# Redesigning a minibinder against the metal binding domain of Ada

The target is the metal binding domain of Ada from Chitinophaga.

Target sequence: MWYHRDLHWLQLGRLIHQEKITLGGNQSLKIYGTLSCYSGKRMKNANRVFFADEAEAIRNGYRPCAHCRRAAYLNWKLIAGSK

Starting binder sequence: SIEELRRLARRIERLIREGDDEGLERVVDEFLRVLESNESFSKEELRTIVRIISSLYEEATDKNPYAAIRLAREGMILYERLEEASEEEEEENN

Structure prediction before any mutation:
Amino acid sequence: MWYHRDLHWLQLGRLIHQEKITLGGNQSLKIYGTLSCYSGKRMKNANRVFFADEAEAIRNGYRPCAHCRRAAYLNWKLIAGSK
Amino acid sequence: SIEELRRLARRIERLIREGDDEGLERVVDEFLRVLESNESFSKEELRTIVRIISSLYEEATDKNPYAAIRLAREGMILYERLEEASEEEEEENN
């Protein structure tokens, strides 16, 4: 997991180009989604984190975004509700 | 051309300030397309473009993170081309 606030833009560019970052997240809300997610727009750098994949996001306690990861969100909600 | 990239950069700055996310993403697409299709930039022009991208990145990070990520990726590629060109000139001069 990477904190956007700790990355120089060249480091971020390299990680994206190498596909070591494929997802983003909001650390205050604990929500992960696609890098292009509309709901993530205007999120400040201080709240933004990055993940290599969905498994990493889930291991860090993040839930899928209800907009850009709708199917994963519904499945997560079903599992969370059955506990 | 560098002049077309400068024009597009000014449009991007305005779109960031206006909060026009769809317009911003479209013009960033065009900026990157022009950059990729024109491989005849001089070393000095590459430096200028990297500085432009760095400035656009800083303005976009809190307004449209996806545009910022795209600028960072392509700017990194350009920065590495600039570093390689500098190494080649250094070798030729020694």

All structures and all shifts in binding described here are computed predictions, and none has been checked by experiment.

## Y66M+A72S+R73Q+M76D

The calculation disfavors Y66M+A72S+R73Q+M76D relative to the starting design. All four changes lie in binder helix 4. S72 hydrogen-bonds to the target backbone, and D76 forms a salt bridge with target R14. However, M66 loses contact with target L35, and Q73 with target H17. The new polar bonds may not repay the lost packing.

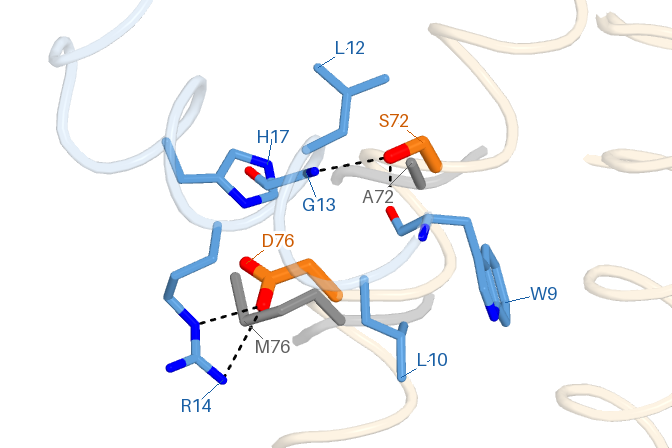
Binder M76D and A72S near target W9, G13, R14 and H17, with old side chains gray, new ones orange and target residues blue. Dashes in these pictures mark polar contacts in a single prediction; the description keeps to bonds found in a majority of the models.

## Y57F

Y57F is strongly disfavored. In binder helix 3, phenylalanine still lies against target W9 and L12, but it lacks the hydroxyl that bonds to target H4. Since that hydroxyl is the only chemical difference, its hydrogen bond is probably important.

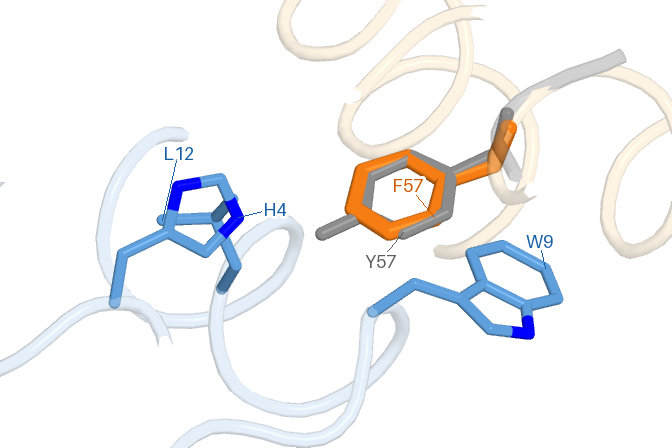
Binder Y57F with target H4, W9 and L12.

## S54F+D62E+P65E+Y66S

S54F+D62E+P65E+Y66S also fares worse than the start in the calculation. Binder E65 gains bonds to target H4 and R48, but F54 gives up a hydrogen bond to target W9, E62 loses one to the target N45 backbone, and S66 no longer reaches target L35. Any of these losses could contribute, so the starting design stays.

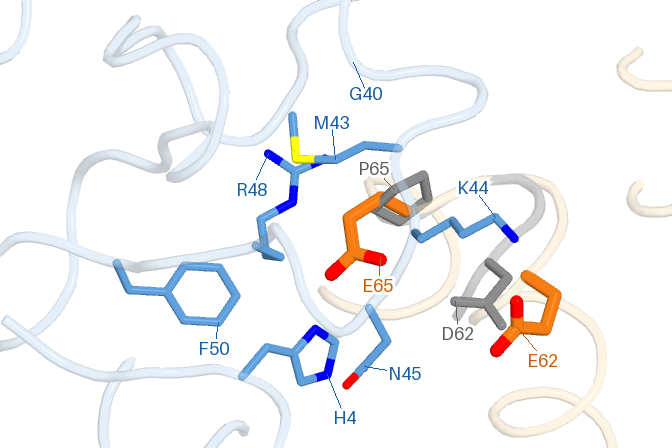
Binder P65E and D62E near target H4, N45 and R48.

## P65G

The calculation favors P65G, making this variant the best design so far. In binder helix 4, proline rests against target K41 and R48, whereas glycine forms a backbone-to-backbone hydrogen bond with K41. Proline has no amide hydrogen to donate, so replacing it plausibly frees the main chain to pair with this target loop.

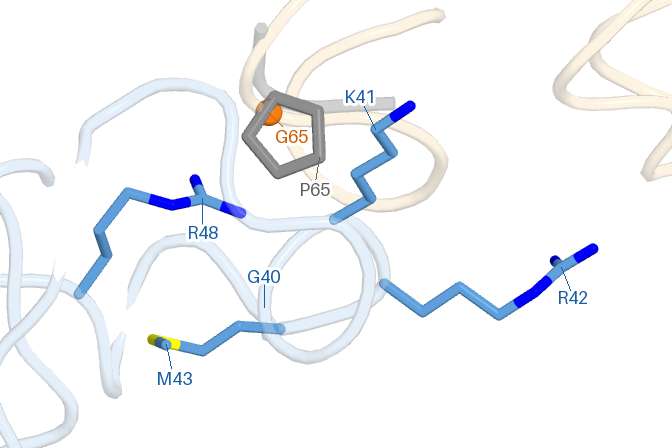
Binder P65G beside target K41, R42 and R48.

## G19Y+Y66V

With G19Y+Y66V, predicted binding is about level with the best design so far, and neither change is kept. In a binder loop, Y19 trades a backbone hydrogen bond to target R42 for packing against that residue. Binder V66 retains target S36 and adds K41, but contacts with target L12, I16 and R48 are lost elsewhere, perhaps cancelling the gains.

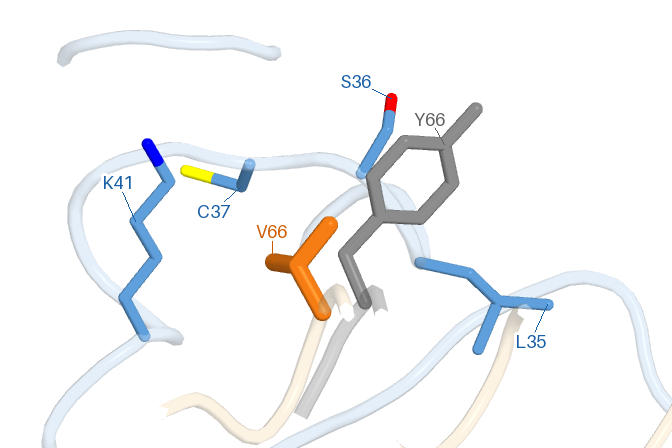
Binder Y66V near target S36 and K41.

## M76Y

M76Y is neither favored nor disfavored, and is set aside. The tyrosine in binder helix 4 covers target G13, R14 and H17 as methionine does, but misses L10. Binder I53 gains contact with target W9, while binder E80 loses its salt bridge to R14. This patch seems to accept either large side chain.

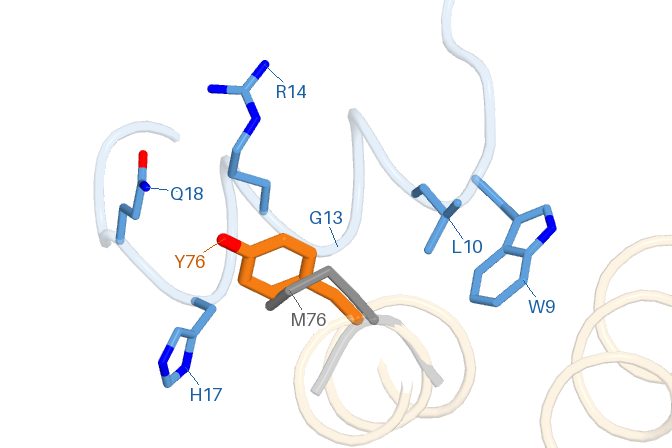
Binder M76Y with target L10, G13, R14 and H17.

## D21V+D62Y+A72D+E80D

D21V+D62Y+A72D+E80D is heavily disfavored. The variant cannot be placed reliably on the target, so only the old contacts offer clues. Binder D21 and E80 form salt bridges with target R42 and R14, and binder A72 sits against target W9 and L12. Putting a charge into that nonpolar spot is one possible cause.

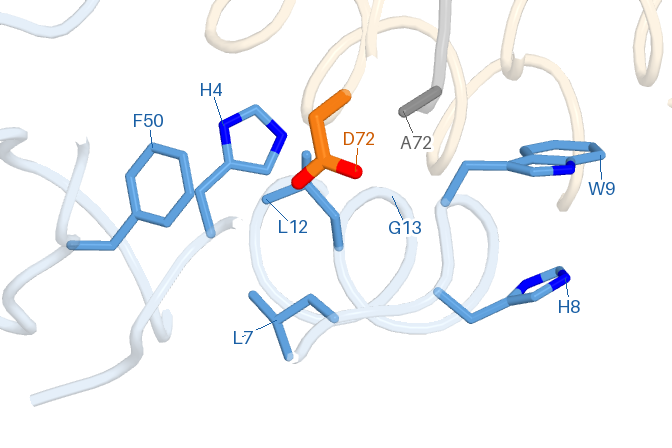
Binder A72D, laid onto the earlier design's pose, near target W9, L12 and G13.

## D62N+M76Y

The calculation is indifferent to D62N+M76Y, so the P65G design remains in place. Binder Y76 behaves as before. In the binder loop, N62 preserves the contact with target K44 and the hydrogen bond to the target N45 backbone. An amide can evidently do this job without the negative charge.

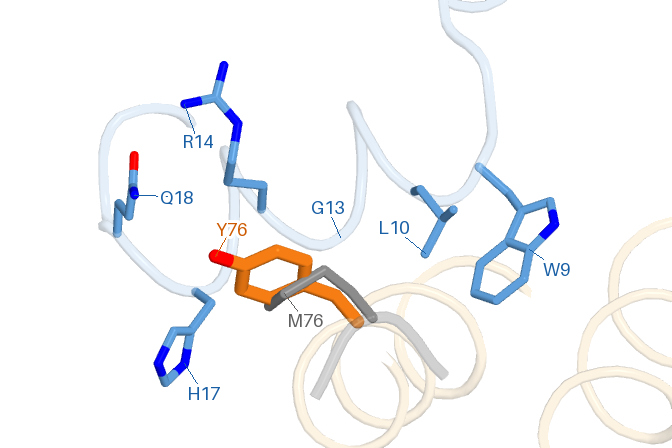
Binder M76Y near target G13, R14 and H17.

## I69L

I69L leaves predicted binding essentially unchanged and is not adopted. Both side chains reach from binder helix 4 into the hydrophobic patch of target I16, L35 and F50, and leucine also meets L12. The patch appears to accommodate either branching pattern.

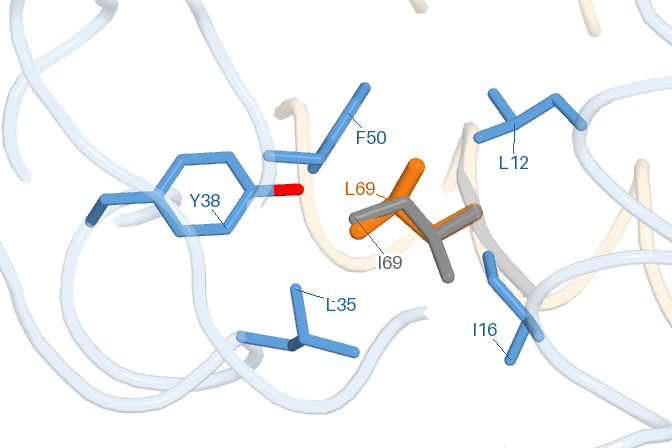
Binder I69L among target L12, I16, L35 and F50.

## I53L+D62N+K63R+Y66I

I53L+D62N+K63R+Y66I is favored by the calculation, and all four changes join P65G. Binder L53 meets target W9, which isoleucine does not steadily reach. N62 keeps the aspartate's contacts, and R63 turns a glancing approach into a hydrogen bond from its backbone to target R42. I66 touches target K41 as well as S36, and binder D21 gains a salt bridge to K41.

A closer fit along this target loop may outweigh the lost hydrogen bond between binder S54 and target W9, though no single change can be credited.

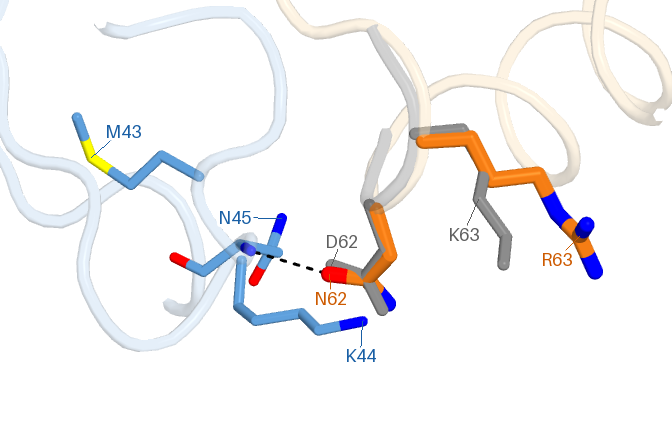
Binder D62N and K63R beside target M43, K44 and N45.

## V50W+S54V+I66E+M76Q

Against the updated design, V50W+S54V+I66E+M76Q is sharply disfavored, and the model gives no dependable arrangement of the complex. Binder V50 and S54 both border target W9, where larger side chains may not fit. The other two changes put polar groups where binder I66 and M76 provide nonpolar packing.

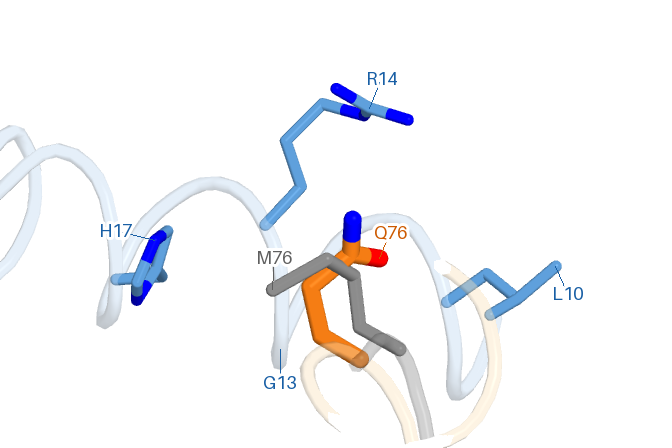
Binder M76Q near target G13, R14 and H17.

## R63A+I66D+A72W+G75M

The calculation weighs heavily against R63A+I66D+A72W+G75M, and the binder's placement is again uncertain. Binder A72 lies against target L12, and binder G75 just grazes target W9 and L10. Enlarging both could push helix 4 away, although the new charge at binder position 66 or the loss of R63 may also matter.

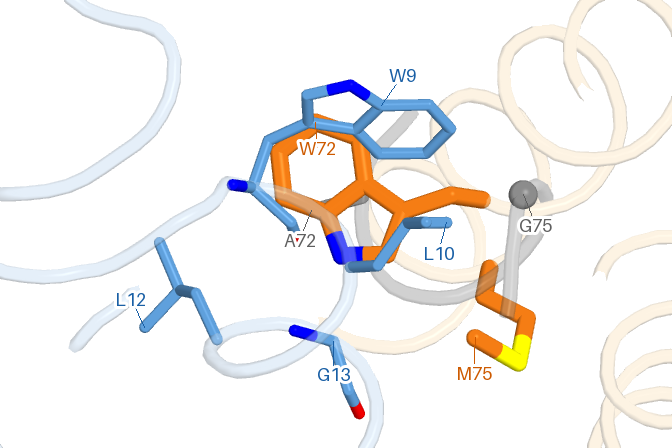
Binder A72W and G75M near target W9, L10, L12 and G13.

## G19E+V50I+G65Y+A72L

G19E+V50I+G65Y+A72L is disfavored by a wide margin. Binder E19 and I50 contact the target much as their predecessors do. Y65 keeps the backbone bond to target K41 and adds packing with target L35, R48 and F50, while L72 spreads over target W9, L12 and G13. Meanwhile, binder I69 loses target I16 and L35, and binder L53 loses W9. The added bulk may be displacing better-fitting side chains.

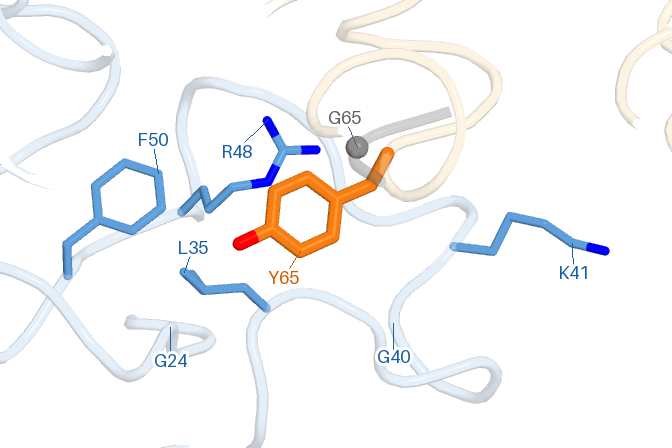
Binder G65Y among target L35, K41, R48 and F50.

## D21W+I66V+A72Y+R73T

D21W+I66V+A72Y+R73T is likewise strongly disfavored, with no trustworthy model of the complex. It removes the binder aspartate that pairs with target K41 and R42, and the binder arginine that bonds to target H17. It also enlarges A72 again. Valine at binder position 66 appeared in an earlier neutral variant, making it a less likely cause.

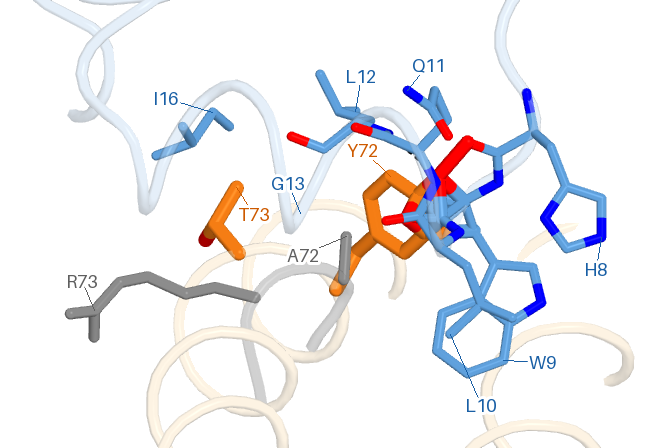
Binder A72Y and R73T near target W9, L12, G13 and I16.

## Y79F

Y79F makes no appreciable difference to the calculation and is not retained. Either ring in binder helix 4 rests against target L10. Unlike the hydroxyl of binder Y57, this one has no modelled hydrogen bond to the target, which probably explains why it is dispensable.

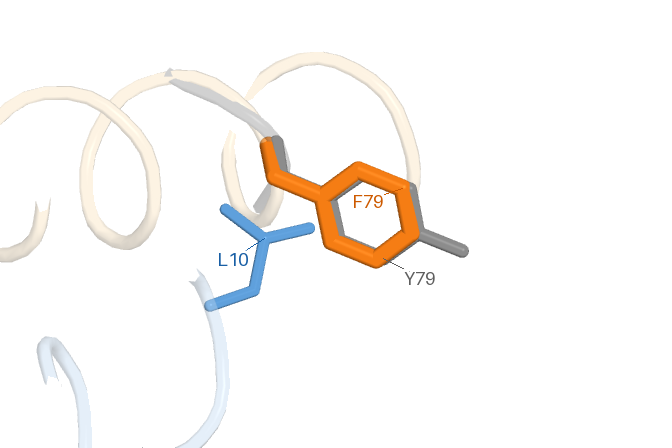
Binder Y79F beside target L10.

## G19Y+M76Y

The calculation favors G19Y+M76Y, and both changes are kept. Binder Y19 lies against target R42, which glycine now only skims. Y76 covers target G13, R14 and H17, as methionine does, and binder R73 regains contact with target I16. Both tyrosines appeared in earlier neutral variants, so the benefit may depend on their pairing or on the intervening changes.

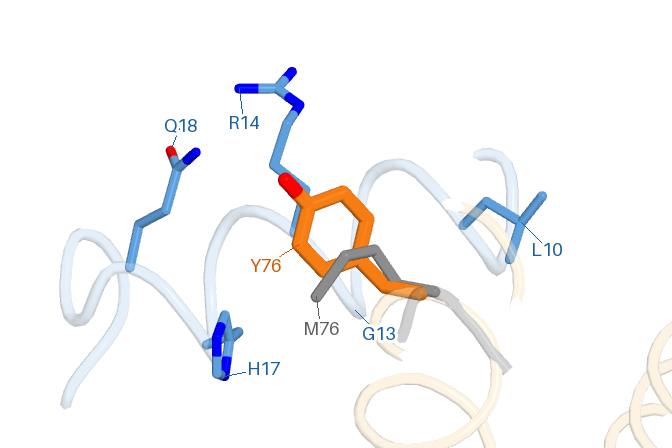
Binder M76Y against target G13, R14 and H17.

## The final design

This last variant is the best overall, and the calculation favors it strongly over the start, with a confidently modelled interface. It carries G19Y+I53L+D62N+K63R+P65G+Y66I+M76Y.

Final binder sequence: SIEELRRLARRIERLIREYDDEGLERVVDEFLRVLESNESFSKEELRTIVRILSSLYEEATNRNGIAAIRLAREGYILYERLEEASEEEEEENN

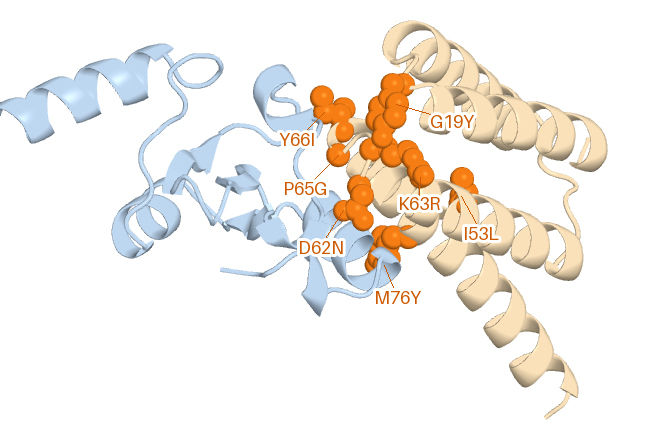
The final complex, with the target pale blue, the binder pale orange and side chains that differ from the start as orange spheres.

## What this target wants from a binder

The predictions favor a close nonpolar fit combined with a few well-placed hydrogen bonds. Single changes give the clearest evidence, supporting tyrosine at binder position 57, bonded to target H4, and glycine over proline at 65, paired with the backbone of target K41.

In the favored design, binder V50, L53, S54 and A72 surround target W9. Isoleucine or leucine suits binder position 69, against target I16, L35 and F50. Methionine or tyrosine serves at 76, over target G13, R14 and H17, and either aromatic ring tested serves at 79, against target L10. Binder R73 bonds to target H17. Along the target's basic loop, binder D21 supplies complementary charge, Y19 and I66 provide packing, and N62 and the R63 backbone add hydrogen bonds.

The predictions argue against removing the Y57 hydroxyl. More tentatively, because these changes came in groups, they discourage replacing A72, putting bulk at 65 or an acid at 66, and giving up D21 or R73.